Client: The target is a carboxypeptidase regulatory-like domain-containing protein from Lysobacter.

Target sequence: MKRSIFAVAAFSLLAFSAQAQQSAGNLMGYNKPGDTVEVSGVGTGYHREITVEAETGKWMIRQVPIGTYHIVVKHADGTADAPKGIAVKAGTTARIK

Starting minibinder sequence: SSLAERRAINERRRRAFNEFSARERPKLLAAGYPPEAIDRYFEKLDRALEEVMRENLAAAEQQ

Modelled complex:
Amino acid sequence: MKRSIFAVAAFSLLAFSAQAQQSAGNLMGYNKPGDTVEVSGVGTGYHREITVEAETGKWMIRQVPIGTYHIVVKHADGTADAPKGIAVKAGTTARIK
Amino acid sequence: SSLAERRAINERRRRAFNEFSARERPKLLAAGYPPEAIDRYFEKLDRALEEVMRENLAAAEQQ
């Protein structure tokens, strides 16, 4: 049994992986400790949810693909801030306000 | 990546943004946000999209 088809697929995945590493940046912000930050890529499958743990309120998400992001900050009392939009560009750190 | 590939990526980004906006706007209206605030939010997202698309094409020029 030959595995040539799998070798071609593996090569294609490696090429896409290298491209993805070149096209990422970081997201950061300051929110109340205990807040939840929900990050969704506009038109992508990217989704992250983090809890703000630092007493300073600082948070950071690394290795975020280049793109446009929809960000919702939710508070412990069940309320949420209005959503915010931001771009993530290669090799940069985007700070939400 | 070639310029043609980067343009194709940007076309997909524009389509995805348009589809996202169409799905998300009714949800924001139902949540009670004023239409003016919703417009400002999508204007900010559109500007963010344009930044990403512009940088994608600029990277091809710096070969």
């Amino acid at each position: 049994m030959k595995r040539s088809i799998f070798a071609v697929a593996a090569f294609s995945l490696l090429a896409f992986s290298a491209q993805a590493q070149q096209s990422a940046g970081n997201l950061m912000g300051y929110n109340k400790p205990g807040d939840t930050v929900e990050v969704s890529g506009v038109g992508t499958g990217y989704h992250r949810e983090i809890t703000v743990e630092a007493e300073t309120g600082k948070w950071m998400i690394r290795q975020v693909p280049i793109g446009t992001y929809h960000i919702v900050v939710k508070h412990a009392d069940g309320t949420a801030d209005a959503p915010k939009g931001i771009a993530v560009k290669a090799g940069t750190t985007a700070r939400i306000k | 990546s070639s310029l043609a590939e980067r343009r194709a990526i940007n076309e997909r980004r524009r389509r995805a943004f348009n589809e996202f906006s169409a799905r998300e706007r009714p949800k924001l209206l139902a949540a009670g946000y004023p239409p003016e605030a919703i417009d400002r939010y999508f204007e900010k997202l559109d500007r963010a999209l344009e930044e990403v698309m512009r940088e994608n094409l600029a990277a091809a020029e710096q070969q």

Consultant: All structures and binding outcomes here are computational predictions, and none comes from an assay.

Client: What does Phe20Trp do in the binder's first helix?

Consultant: It is predicted to destabilize the complex greatly. Phe20 rests against the target's Val42 and His70, while the mutant has no reliable placement. The larger ring may not fit in this setting.

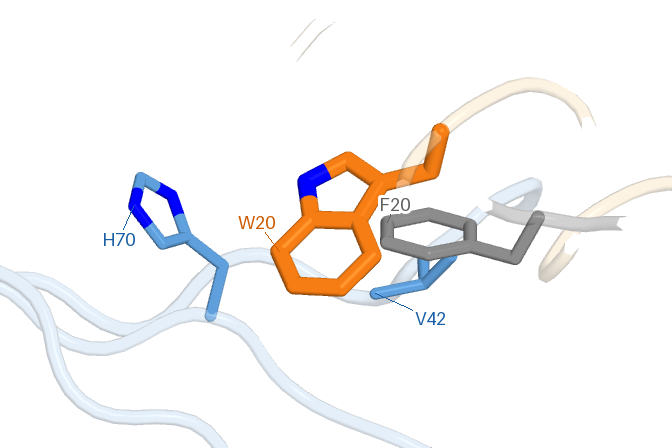
Phe20Trp beside Val42 and His70, with the old side chain gray, the new one orange and target residues blue. Throughout, dashed lines are the polar contacts of just the one model drawn; the text follows the consensus of the predictions, so the two can differ.

Client: And Arg13Lys, in the same helix?

Consultant: The modelled interaction gets much weaker, with no dependable binding arrangement. Arg13 only grazes the target's Ile66 and lysine keeps the charge, so the contacts don't explain this.

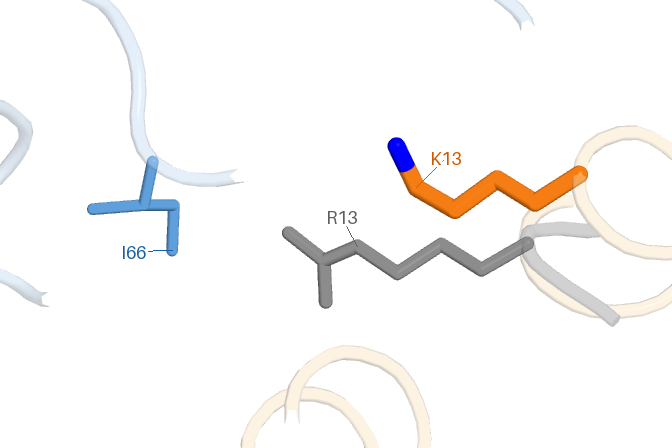
Arg13Lys near the target's Ile66.

Client: How about Phe20Tyr+Lys44Glu+Ala48Glu+Ala60Glu?

Consultant: This mutant scores far below the parent sequence and cannot be placed with confidence. Positions 44 and 60 had no stable contact, but Ala48, in the second helix, lay against the target's Ile86 and Ala87. A charge may suit that nonpolar patch poorly, though the new hydroxyl at 20 could also matter.

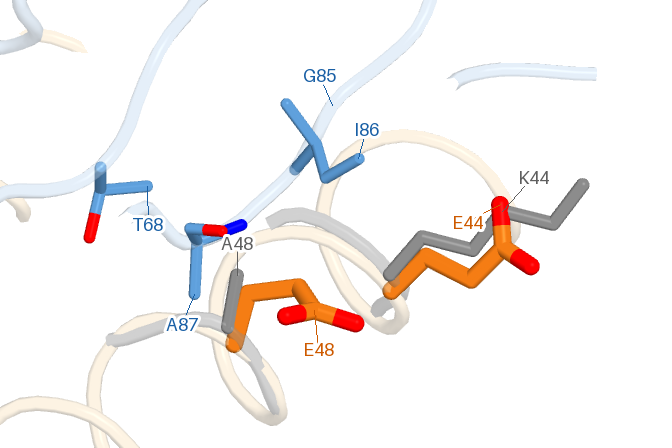
Ala48Glu and Lys44Glu overlaid on the parent's pose, near the target's Thr68, Gly85, Ile86 and Ala87.

Client: What happens with Arg13Lys+Ala16Pro+Ala48Leu+Glu51Pro?

Consultant: The modelled interaction is essentially unchanged, so the parent sequence stays. Leu48 reaches the target's Thr68, Gly85 and Ile86, and Pro16 still meets its Gly43, but position 51 lets go of its Ala87. Prolines tend to disrupt helices, so gains and costs may cancel.

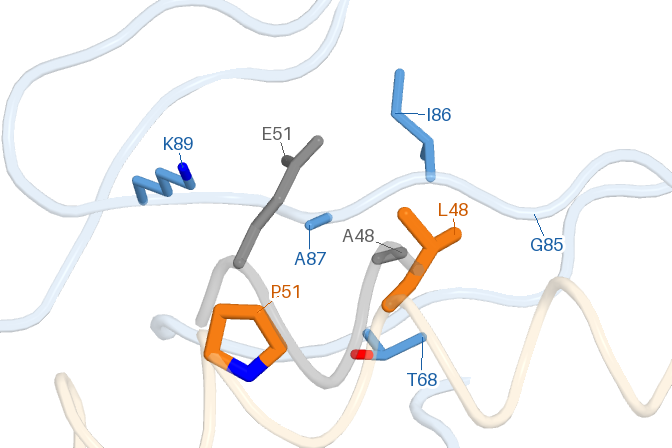
Ala48Leu and Glu51Pro with the target's Thr68, Gly85, Ile86, Ala87 and Lys89.

Client: And Ala48Leu alone?

Consultant: It is predicted to stabilize the complex greatly, and this mutant becomes the parent sequence. Leucine keeps alanine's contacts with the target's Ile86 and Ala87 and adds Gly85, whose lack of a side chain probably leaves room to fill. The binder also gains hydrogen bonds, from Glu24 to the target's His70 and from Tyr41 to the backbone of its Lys84.

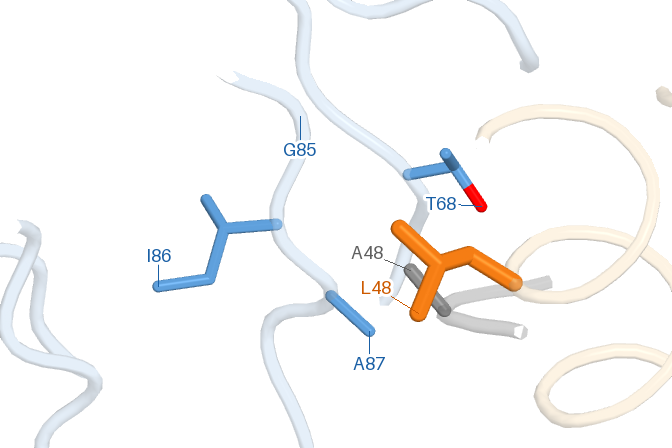
Ala48Leu against the target's Thr68, Gly85, Ile86 and Ala87.

Client: How does Glu5Ser+Ile9Tyr+Arg13Tyr+Phe20Ser fare?

Consultant: It is computed to be very unfavorable, leaving the binder's position uncertain. Residues 5, 9 and 13 had little or no contact, so the likeliest cost is removing the Phe20 ring from the target's Val42 and His70.

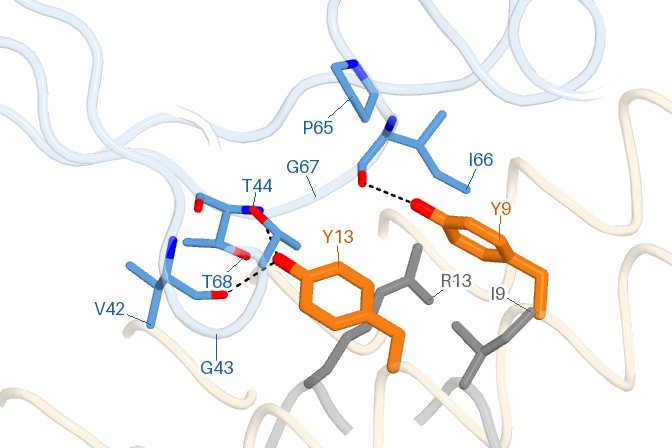
Arg13Tyr and Ile9Tyr near the target's Val42, Gly43, Ile66 and Gly67.

Client: What about Arg13Ser+Phe20Asn+Tyr33Ser+Tyr41Thr?

Consultant: The mutant scores far below the parent sequence, and no credible complex emerges. Three aromatic rings go at once. Besides Phe20, the loop residue Tyr33 covered the target's Ala82 and Pro83, while Tyr41 lay along its Pro83 to Gly85 and hydrogen-bonded to its His70 and Lys84 backbone. Short polar side chains probably cannot span those surfaces.

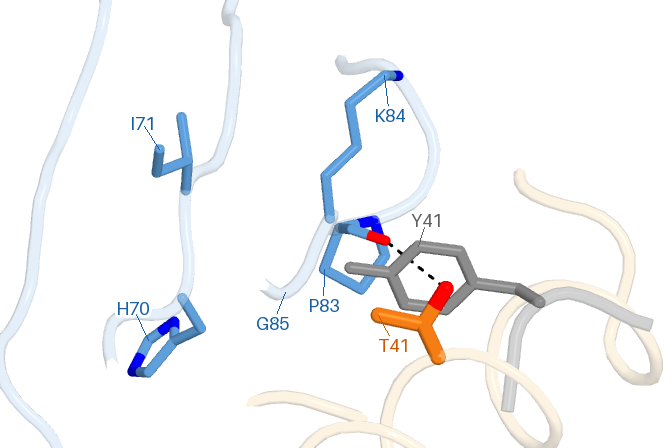
Tyr41Thr beside the target's His70, Pro83, Lys84 and Gly85.

Client: What does Glu24Phe do in the first helix?

Consultant: The modelled interaction gets much weaker. Glu24 both touches the target's His70 and hydrogen-bonds to it, whereas phenylalanine only brushes it. The histidine seems to need a polar partner here.

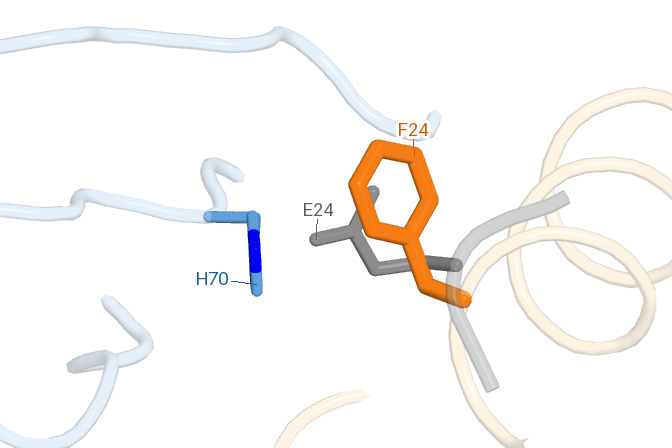
Glu24Phe beside the target's His70.

Client: And Phe20Ser by itself?

Consultant: It is predicted to destabilize the complex severely, with no trustworthy placement. Serine is presumably too small to cover the target's Val42 and His70. This change alone could account for the result of the earlier combination containing it.

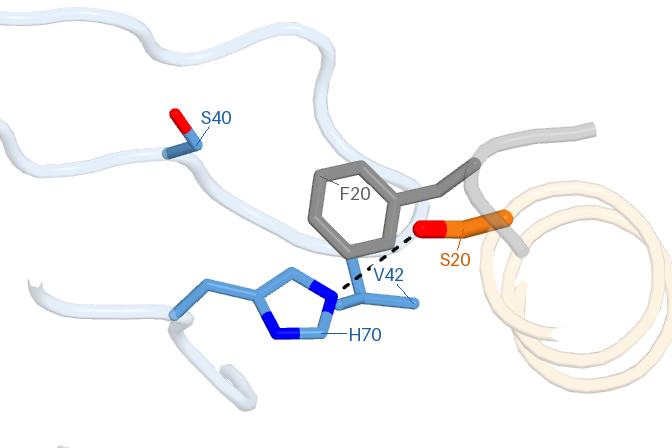
Phe20Ser near the target's Ser40, Val42 and His70.

Client: What comes of Ser2Thr+Phe20Trp+Ala22Arg+Glu55Asp?

Consultant: This mutant scores clearly above the parent sequence and replaces it, carrying all four changes forward. Trp20 keeps the target's Val42 and His70 and extends to its Gly43. Asp55 preserves the salt bridge to the target's Lys89, and positions 2 and 22 make no lasting contact. The broader ring is a plausible contributor, but no change is isolated. Since Phe20Trp was unfavorable in the starting design, its effect seems to depend on context, perhaps on Leu48.

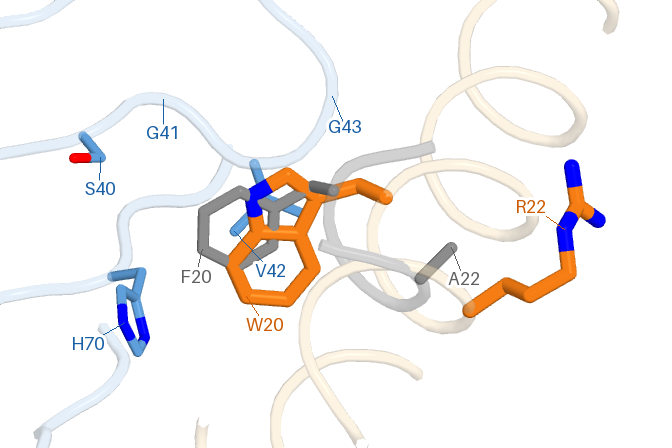
Phe20Trp and Ala22Arg, with the target's Ser40 to Gly43 and His70.

Client: How about Trp20Phe+Lys44Arg+Leu48Met+Glu51Tyr?

Consultant: That is computed to be strongly unfavorable. Phe20 no longer reaches the target's Gly43. Where Leu48 covered the target's Thr68, Gly85, Ile86 and Ala87, Met48 keeps only Thr68. The salt bridges from Glu51 and Asp55 to the target's Lys89 also vanish, as does Glu24's hydrogen bond, so the cost may be shared.

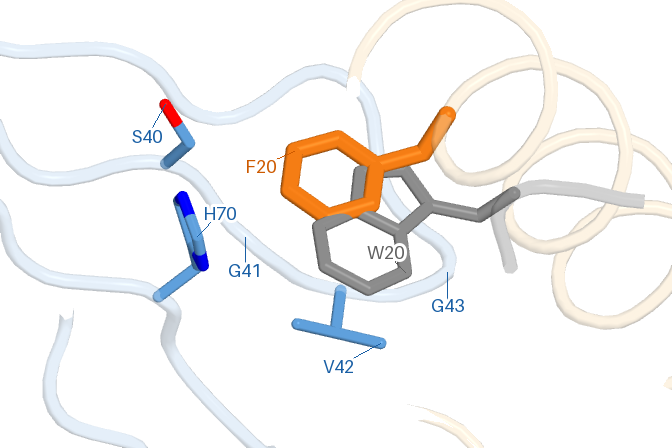
Trp20Phe with the target's Ser40 to Gly43 and His70.

Client: What does Leu45Phe do in the second helix?

Consultant: It scores far below the parent sequence. Leu45 sits on the target's Val42, and phenylalanine adds Thr68, Tyr69, His70 and Gly85. Yet the binder's Glu24 and Tyr41 both lose their hydrogen bonds to His70, and Trp20 leaves the target's Gly43. The ring appears to gain contact by crowding out its neighbors' interactions.

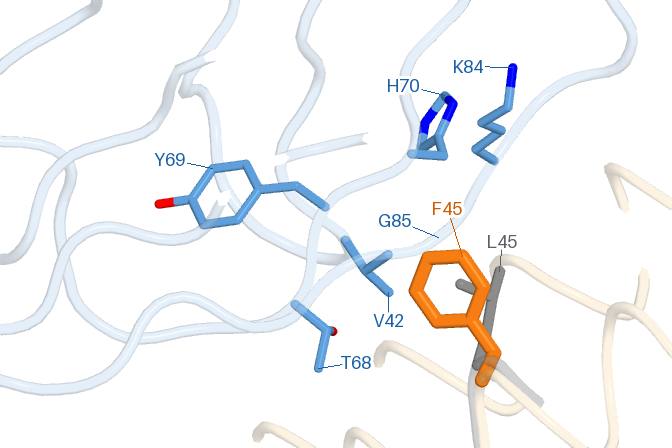
Leu45Phe among the target's Val42, Thr68, Tyr69, His70 and Gly85.

Client: And Leu28Ile+Leu45Met+Leu48Phe+Glu51Gln?

Consultant: The modelled interaction weakens sharply. Met45 trades the target's Val42 for its Thr68, His70 and Gly85, while Phe48 loses Thr68. Neutral Gln51 touches the target's Lys89 but cannot form a salt bridge, and Ile28 gives up a faint contact with its Pro83. Glu24's hydrogen bond and Tyr41's backbone bond go too, and no single cause stands out.

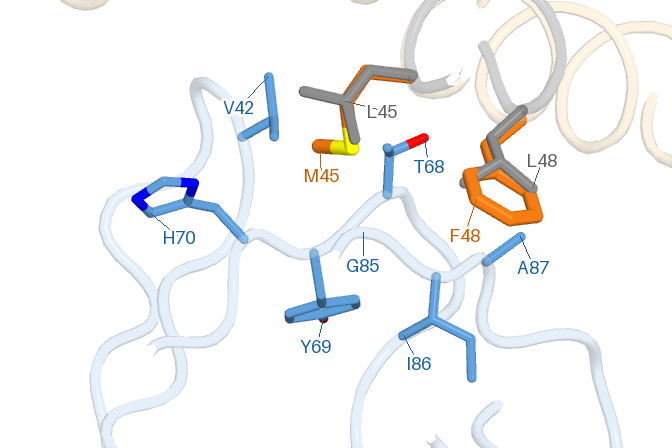
Leu48Phe and Leu45Met near the target's Val42, Thr68, His70 and Gly85 to Ala87.

Client: What about Leu48Phe on its own?

Consultant: A large destabilization is predicted. The ring keeps the target's Gly85, Ile86 and Ala87 but loses Thr68. As with Leu45Phe, both hydrogen bonds to the target's His70 disappear, along with Trp20's contact with Gly43. Leucine's advantage over alanine therefore seems to depend on shape as well as size.

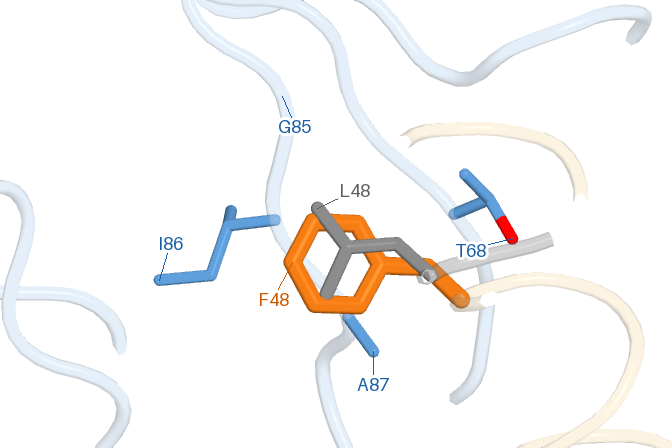
Leu48Phe against the target's Thr68, Gly85, Ile86 and Ala87.

Client: How does Ile9Arg+Lys44Arg+Leu48Glu+Asp55Glu do?

Consultant: It is computed to be highly unfavorable, and the binder finds no convincing position. Residues 9 and 44 had little or no contact, and glutamate at 55 could already pair with the target's Lys89. That points to Leu48Glu, which puts a charge on the patch around the target's Ile86, though it is not tested alone.

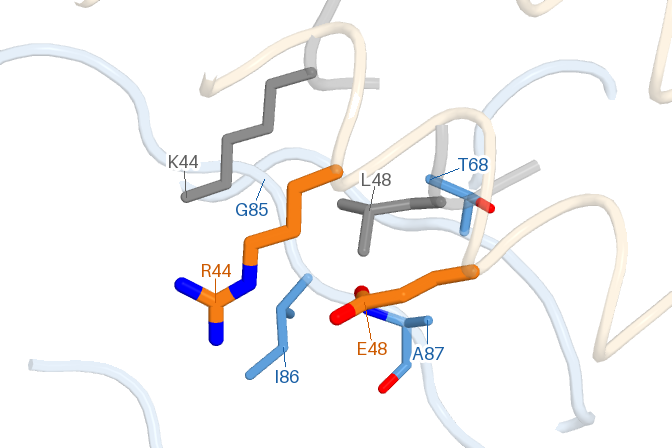
Leu48Glu and Lys44Arg near the target's Thr68, Gly85, Ile86 and Ala87.

Client: And Ala16Val+Leu48Val+Leu49Tyr+Glu51Leu?

Consultant: This scores far below the parent sequence, with the placement unresolved. Valine shortens the reach of position 48, and Leu51 cannot form a salt bridge with the target's Lys89. Added bulk at 16, against the target's Gly43, or at 49, which skimmed its Thr68, may also interfere. Both valines are relatively poor helix formers too.

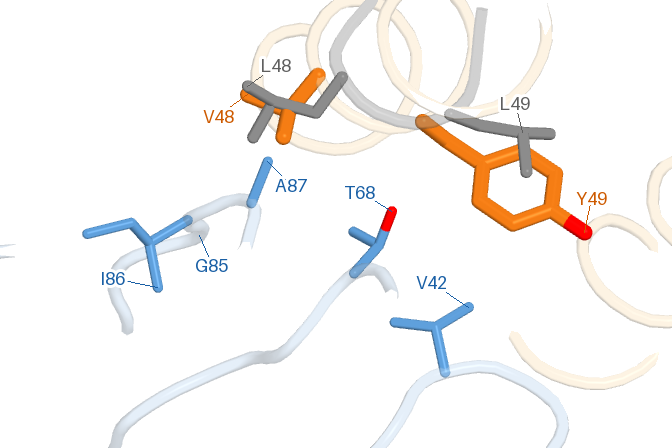
Leu48Val and Leu49Tyr near the target's Val42, Thr68 and Gly85 to Ala87.

Client: What happens with Arg13Lys+Phe17Leu+Leu45Phe+Glu51Asp?

Consultant: The modelled interaction becomes much weaker. Locally the changes look tolerable: Lys13 gains a hydrogen bond to the backbone of the target's Ile66, Leu17 stays on its Val42, and Asp51 keeps the bridge to its Lys89. However, both hydrogen bonds to the target's His70 are lost, just as with Leu45Phe alone, making that change the likely cause.

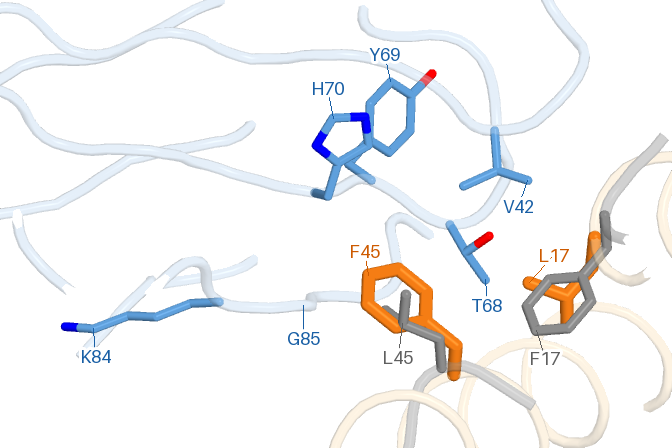
Leu45Phe and Phe17Leu with the target's Val42, Thr68, Tyr69, His70 and Gly85.

Client: What about Arg13Leu+Trp20Tyr+Lys44Asn+Asp55Leu?

Consultant: It is predicted to destabilize the complex greatly. The binder shifts, with Leu13 settling on the target's Ile66 and Gly67 while Tyr33 leaves its Ala82 and Pro83. Tyr20 hydrogen-bonds to the target's His70, but Glu24 no longer does, and Leu55 meets its Lys89 without a salt bridge. The new contacts apparently don't make up for those lost.

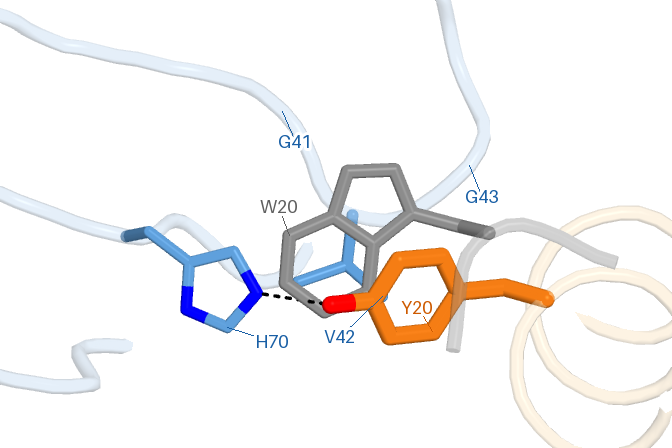
Trp20Tyr beside the target's Gly41, Val42, Gly43 and His70.

Client: Which design comes out best overall?

Consultant: The one carrying Ser2Thr+Phe20Trp+Ala22Arg+Ala48Leu+Glu55Asp. It scores far above the starting design, and its interface is predicted with confidence.

Its sequence is: STLAERRAINERRRRAFNEWSRRERPKLLAAGYPPEAIDRYFEKLDRLLEEVMRDNLAAAEQQ

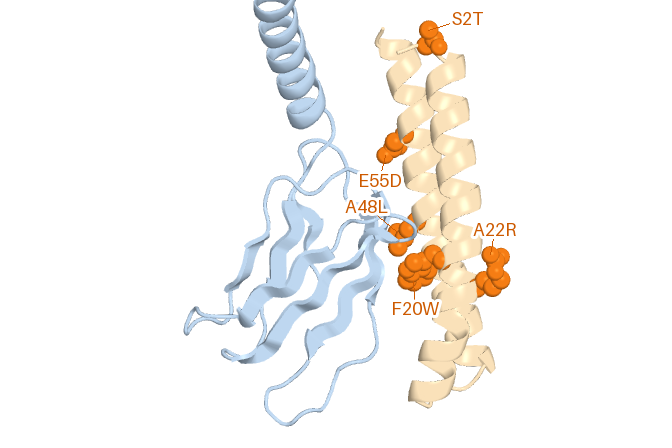
The whole final complex, with the target pale blue, the binder pale orange and side chains that differ from the start as orange spheres.

Client: What does this target want from a binder?

Consultant: The predictions favor nonpolar side chains fitted to its strands, with polar partners for its His70 and Lys89. Leucine at binder position 48, over the target's Thr68 and Gly85 to Ala87, is the clearest gain. Position 20 favors an aromatic ring over the target's Val42 and His70, with tryptophan succeeding only alongside other changes.

The binder's Glu24 and Tyr41 supply the hydrogen bonds to His70, and its Tyr33 covers the target's Ala82 and Pro83. The binder's Ala16, Phe17, Leu45 and Val52 complete the packing, while acids at 51 and 55 pair with Lys89, though their separate worth is untested.

The predictions disfavor serine at 20, phenylalanine at 24, 45 or 48, and probably a charge at 48. Above all, they argue against extra contact that costs the hydrogen bonds to the target's His70.